Biochemist: The target is a Nudix hydrolase domain-containing protein: MASMTELFTSSRPVASDVPEAATAAVREATEELHHTLNARGIDVSFQDIALLGHTESWDSEGQRWVHVIWRTEEEG

The starting minibinder is: RRRFYGFGYSNFRMTDKDKRVMFRQMERVLRKMPPDSRPEIRELIREAREDPTSSNVIAANHAMVRHIERRAAQ

All the structures and binding outcomes here are computed, not measured.

True or false: with F to I at position 7 and N to I at position 11, the binder no longer binds as well.

Structural biologist: False; predicted binding is about the same. Both positions lie in a binder loop. F7 only grazes target E56, whereas I7 rests against target T23 and V26, and I11 now brushes target H54. The binder shifts, adding contacts with target L52 and T55 to no clear benefit. The starting design remains the template, the best design so far.

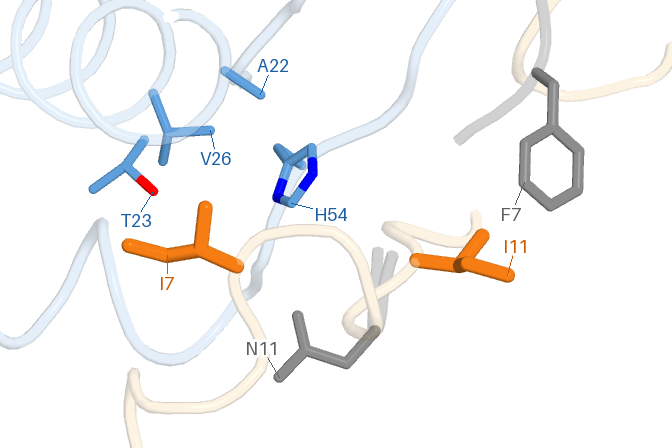
F to I at position 7 and N to I at position 11, with the old binder overlaid on the new pose, old side chains gray, new ones orange and target A22, T23, V26 and H54 blue. Each close-up shows one of several predicted models, with close polar atoms joined by dashes; the description keeps to bonds found in a majority of the models.

Biochemist: Do F to L at position 7, F to V at position 12 and H to N at position 62 compromise binding?

Structural biologist: Yes, predicted binding suffers, and the variant has no reliable placement. In the template, loop residue F12 lies against target T55 and I69, while H62 in helix 3 meets target S11, W65 and H67. Smaller side chains may leave both patches poorly covered.

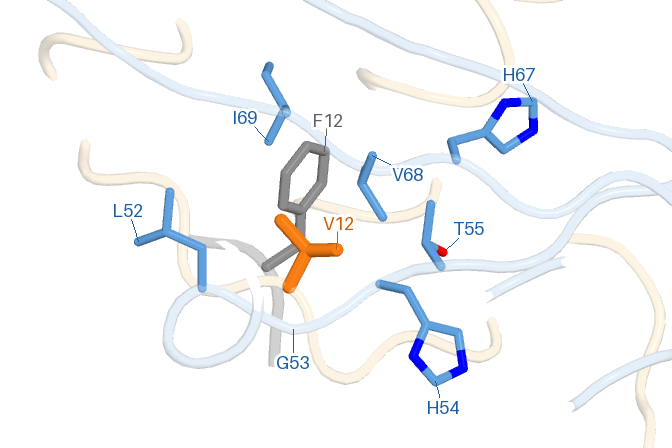
F to V at position 12, near target L52, T55 and I69.

Biochemist: Do F to Y at position 4, F to Y at position 12 and M to F at position 14 reduce affinity?

Structural biologist: Yes, predicted affinity falls, and the pose becomes uncertain. Binder F4 has no stable partner, but F12 and M14 both contact target I69. An added hydroxyl or a rigid ring might fit poorly around that nonpolar side chain.

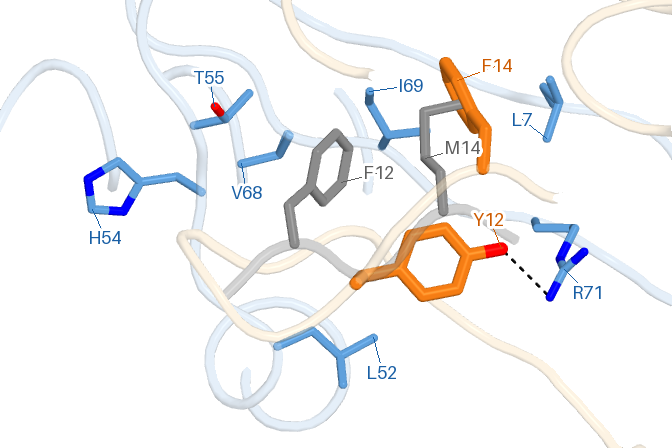
F to Y at position 12 and M to F at position 14, near target L7, T55 and I69.

Biochemist: Are R to K at position 3 and Y to F at position 9 likely to hurt the interaction?

Structural biologist: Yes, they are predicted to hurt it, leaving no dependable pose. Both are conservative loop mutations: binder R3 has no lasting contact, and Y9 only skims target H54. The contacts don't explain this loss.

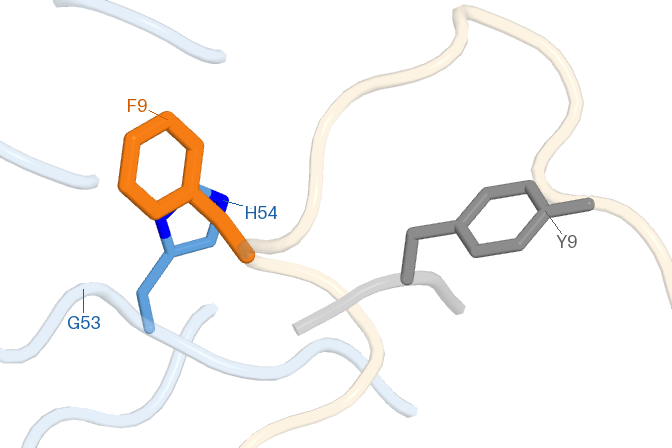
Y to F at position 9, overlaid on the template's pose beside target G53 and H54.

Biochemist: Is binding gained or reduced with G to V at position 6 and R to L at position 66?

Structural biologist: Neither; modelled binding is about level, so the template stays. Binder position 6 has no steady partner either way. In helix 3, L66 keeps the arginine's packing against target W65 but loses its salt bridge to target D59. That bridge seems dispensable, though a shift bringing binder I58 onto target T55 may compensate.

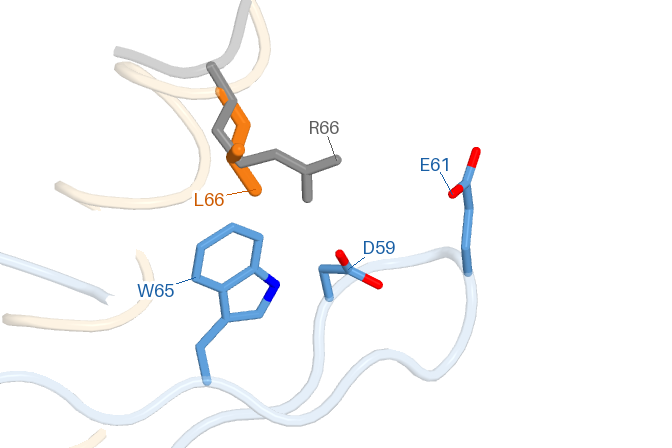
R to L at position 66, with target D59, E61 and W65.

Biochemist: True or false: Y to N at position 5, G to H at position 6 and M to W at position 22 weaken binding.

Structural biologist: True, the variant is predicted to bind less well, with no clear pose. Neither loop position holds the target in the template, but M22 in helix 1 leans on target L7. A bulky tryptophan may crowd a spot that suits flexible methionine.

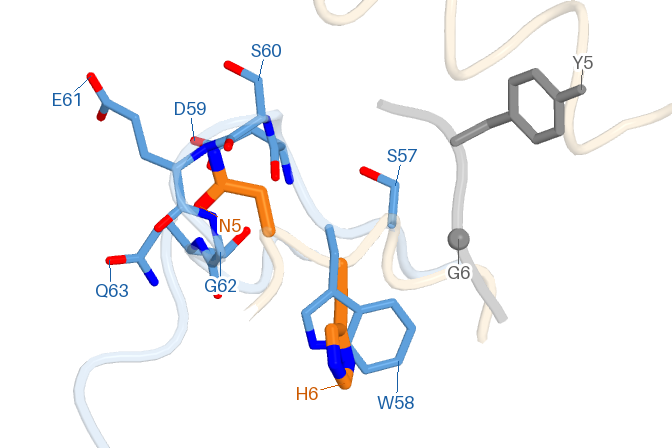
Y to N at position 5 and G to H at position 6, overlaid on the template's pose near target S57 through Q63.

Biochemist: Do D to T at position 18 and R to K at position 70 compromise binding?

Structural biologist: Yes, computed binding is worse, and the placement is unsure. D18 in helix 1 touches target L7 and forms a salt bridge with target R71, which neutral threonine cannot do. That seems the likelier cause, since binder R70 hardly reaches target E61 and lysine keeps its charge.

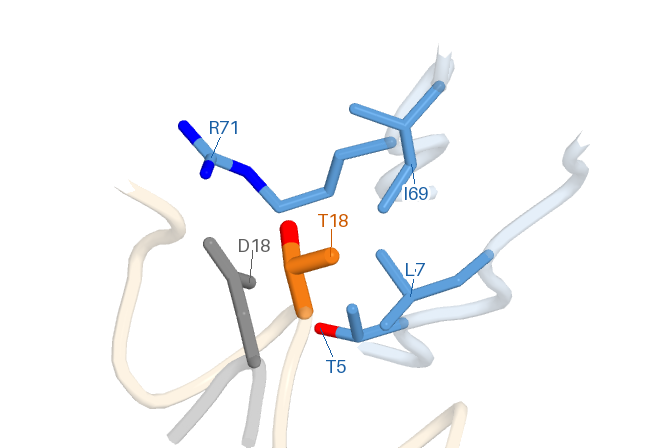
D to T at position 18, overlaid on the template's pose near target L7 and R71.

Biochemist: Do R to E at position 13, M to F at position 14 and R to L at position 70 reduce affinity?

Structural biologist: Yes, expected affinity drops, and no convincing pose emerges. Binder R13 and R70 make little contact, whereas M14 sits against target I69. Phenylalanine at 14 again accompanies a loss, suggesting a poor fit, but the altered charge could also matter.

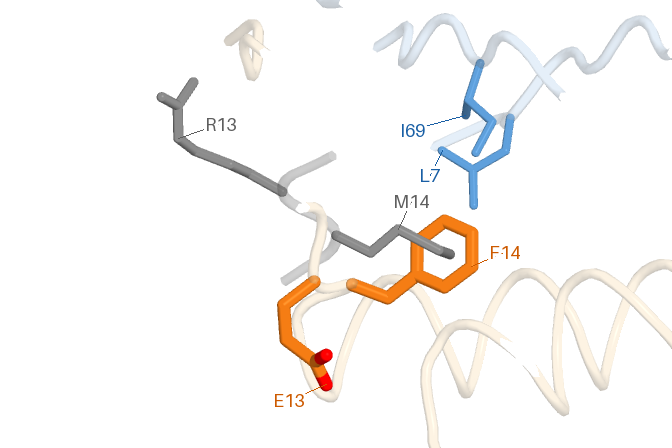
M to F at position 14 and R to E at position 13, with target L7 and I69.

Biochemist: Are F to V at position 12 and T to W at position 15 likely to hurt?

Structural biologist: Yes, the predicted interaction weakens, and its geometry is unresolved. Valine probably cannot span target T55 and I69 as binder F12 does. Tryptophan also adds considerable bulk to the loop where T15 merely brushes target R71.

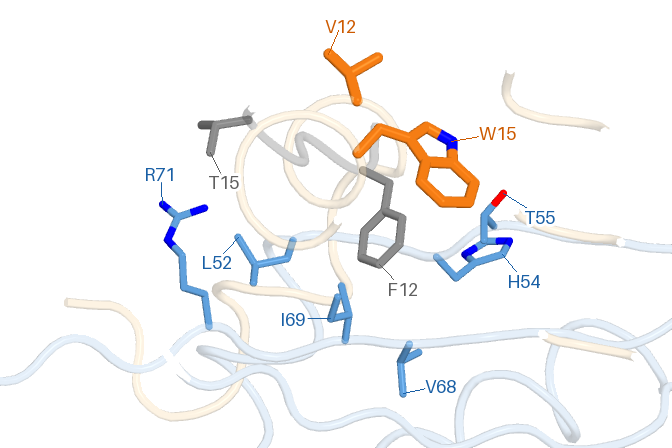
F to V at position 12 and T to W at position 15, overlaid on the template's pose near target T55, I69 and R71.

Biochemist: Is binding gained or reduced with Y to F at position 5, I to L at position 58 and R to Q at position 66?

Structural biologist: Gained, by a large predicted margin, and this variant becomes the template. In helix 3, I58 contacts target H67 and I69, while L58 lies against T55 and H67. Binder F5 now grazes target W58; Q66 gives up the bridge to target D59 and only skims W65.

Elsewhere, binder N11 gains hydrogen bonds to the backbone of target H54, and binder F12 reaches target L52. Leucine branches farther from the backbone than isoleucine, which may let helix and loop settle better, but no mutation can be credited alone.

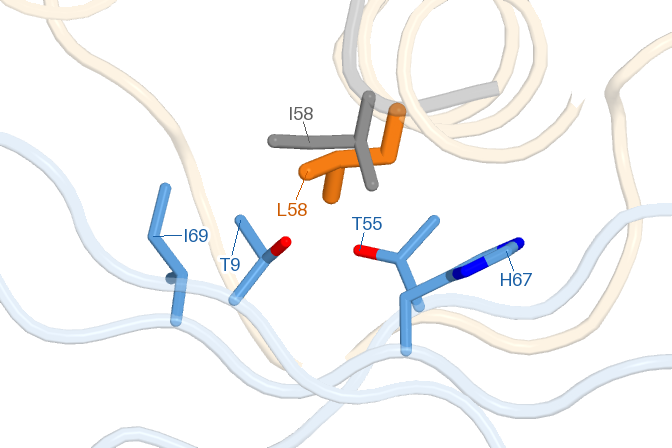
I to L at position 58, with target T9, T55, H67 and I69.

Biochemist: True or false: N to T at position 11, D to K at position 18 and L to T at position 58 weaken binding.

Structural biologist: True, predicted binding is far weaker, with no trustworthy pose. Each mutation could contribute. T11 may disturb the hydrogen bonds to target H54, K18 puts a positive charge where aspartate pairs with target R71, and T58 offers less nonpolar surface to target T55 and H67.

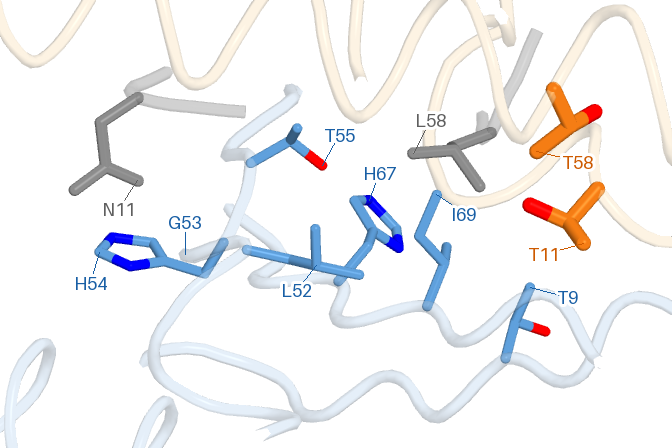
L to T at position 58 and N to T at position 11, near target H54, T55 and H67.

Biochemist: Do Y to H at position 9 and N to D at position 61 compromise binding?

Structural biologist: Yes, severely in the prediction, which cannot place the binder reliably. In this template, Y9 rests on target H54 and pairs backbones with target E56, while N61 in helix 3 hydrogen bonds to target T9. Histidine may support the loop less well, and aspartate replaces a hydrogen bond donor with a charge that is costly to bury.

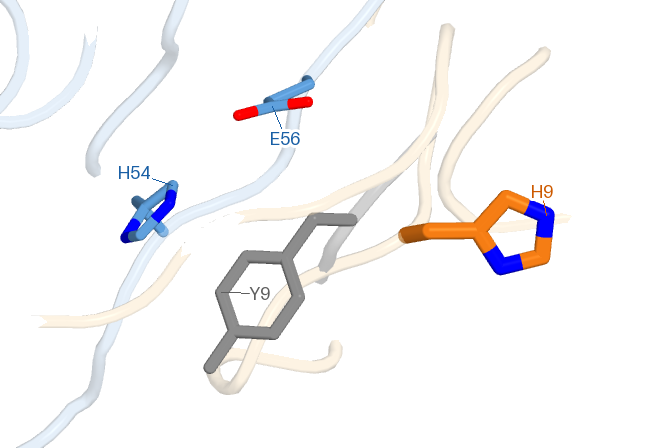
Y to H at position 9, overlaid on the template's pose beside target H54 and E56.

Biochemist: Do R to N at position 2 and S to T at position 54 reduce affinity?

Structural biologist: No, they raise predicted affinity, and both join the template. Binder S54 in helix 3 scarcely meets target T55, whereas T54 packs against it, plausibly through its extra methyl group. Binder F12 also gains a backbone hydrogen bond with target H54. Position 2 has no stable contact before or after, so threonine is the likelier contributor.

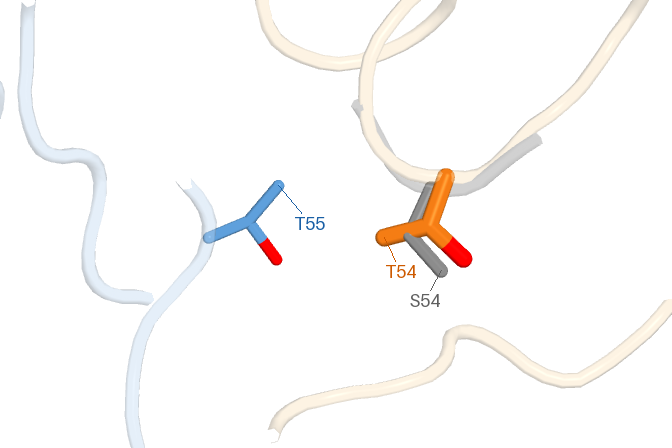
S to T at position 54, beside target T55.

Biochemist: Are F to V at position 12 and D to P at position 18 likely to hurt?

Structural biologist: Yes, the predicted loss is large, and the pose is doubtful. Binder F12 now covers target L52, G53, H54 and I69, probably too broad a patch for valine. Proline removes the salt bridge to target R71 and may distort helix 1.

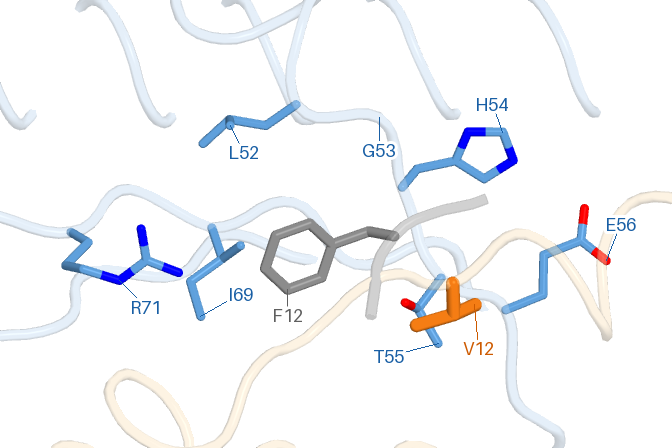
F to V at position 12, overlaid on the template's pose near target L52, G53, H54 and I69.

Biochemist: Is binding gained or reduced with N to L at position 11, L to T at position 58 and N to E at position 61?

Structural biologist: Greatly reduced in the model, with no settled pose. Leucine's side chain cannot hydrogen bond to target H54, threonine may underfill the space by target T55 and H67, and glutamate brings length and charge where binder N61 bonds to target T9. Their effects cannot be separated.

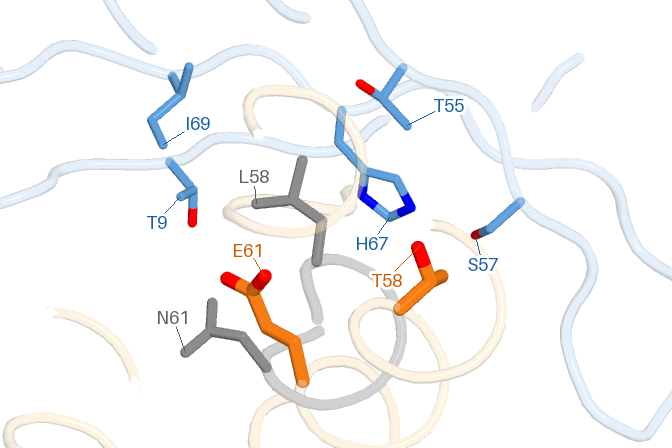
L to T at position 58 and N to E at position 61, overlaid on the template's pose near target T9, T55 and H67.

Biochemist: True or false: F to L at position 4 and G to H at position 6 weaken binding.

Structural biologist: False; the variant is expected to bind about as well, and the template stays. Neither loop position engages the target steadily, before or after, which may explain the tolerance. Binder F12 loses its backbone bond to target H54 without evident cost.

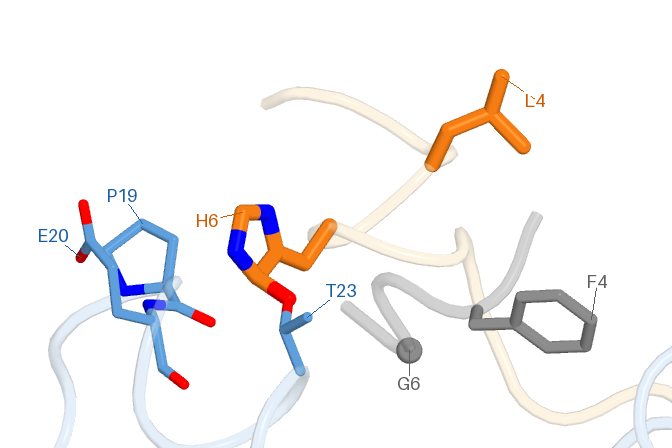
F to L at position 4 and G to H at position 6, with the old binder overlaid on the new pose near target P19, E20 and T23.

Biochemist: Do S to G at position 10, L to I at position 44 and A to G at position 59 compromise binding?

Structural biologist: No, they are a predicted improvement, and all enter the template. The contacts don't explain why. Binder position 10 loses its packing against target T55, position 44 in helix 2 still has no steady partner, and position 59 in helix 3 still grazes target S57 and H67. Binder N11 even loses its backbone pairing with target H54. Glycine might relieve strain in the loop, but that is conjecture.

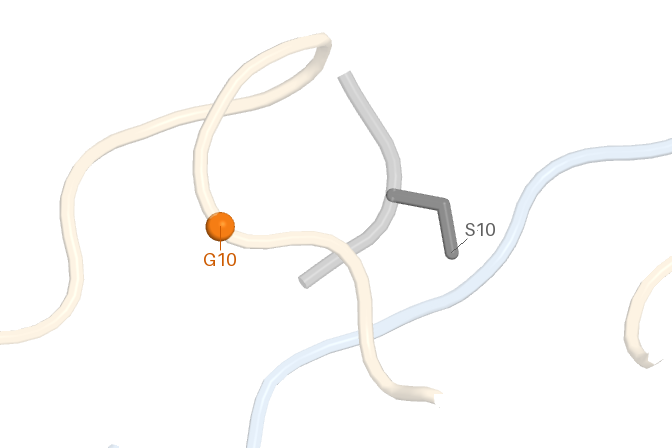
S to G at position 10, with the old binder overlaid on the new pose and no target residue close enough to draw.

Biochemist: Do F to M at position 12 and K to E at position 17 reduce affinity?

Structural biologist: No, predicted affinity is about unchanged, so the template stays. Binder M12 keeps phenylalanine's contacts with target L52, G53, H54 and I69 and its backbone bonds, suggesting that nonpolar reach matters more than a ring. Position 17 in helix 1 only brushes target T5 with either charge. The pose shifts, with binder N11 bonding to target H54 and binder M14 meeting target I69.

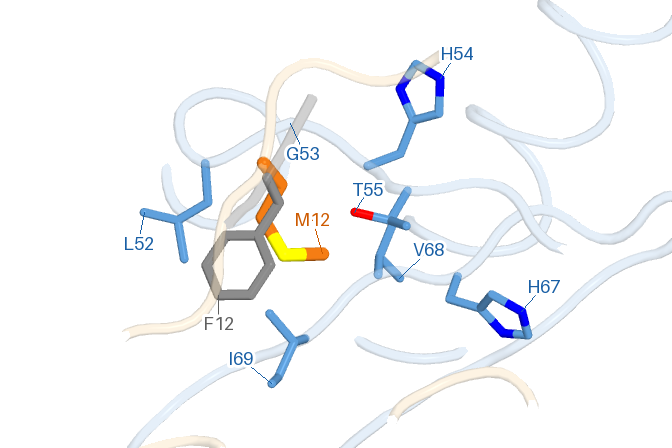
F to M at position 12, near target L52, G53, H54 and I69.

Biochemist: Which design is best overall?

Structural biologist: The template carrying Y to F at position 5, I to L at 58, R to Q at 66, R to N at 2, S to T at 54, S to G at 10, L to I at 44 and A to G at 59. It has a confidently modelled interface and is predicted to bind far better than the start: RNRFFGFGYGNFRMTDKDKRVMFRQMERVLRKMPPDSRPEIREIIREAREDPTTSNVLGANHAMVQHIERRAAQ

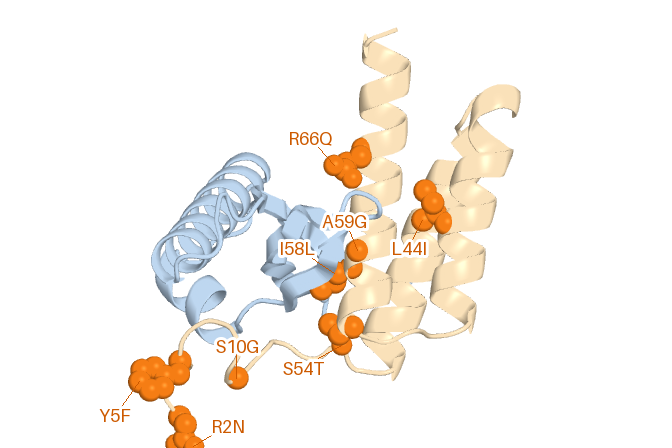
The final complex, with the target pale blue, the binder pale orange and side chains that differ from the start as orange spheres.

Biochemist: What does this target want from a binder?

Structural biologist: The predictions favor nonpolar coverage of its strands and the adjoining loop, supported by polar contacts. Binder position 12 suits phenylalanine or methionine, reaching target L52 and I69 while the backbone bonds to target H54 and T55. In helix 1, they favor acidic D18 opposite target R71, with nonpolar V21 and M22 against target L7 and Q25 bonding to its backbone.

In helix 3, they favor T54 and L58 against target T55, neutral N61 bonding to target T9, and H62 against target S11, W65 and H67. Binder S55 bonds to the backbone of target E56, though it, V21 and Q25 are never varied.

The predictions disfavor variants with valine or tyrosine at binder position 12, phenylalanine at 14, tryptophan at 22, threonine at 58, an acid at 61, asparagine at 62 or loss of D18. Each comes alongside other mutations, so the recurring losses are the firmest warnings.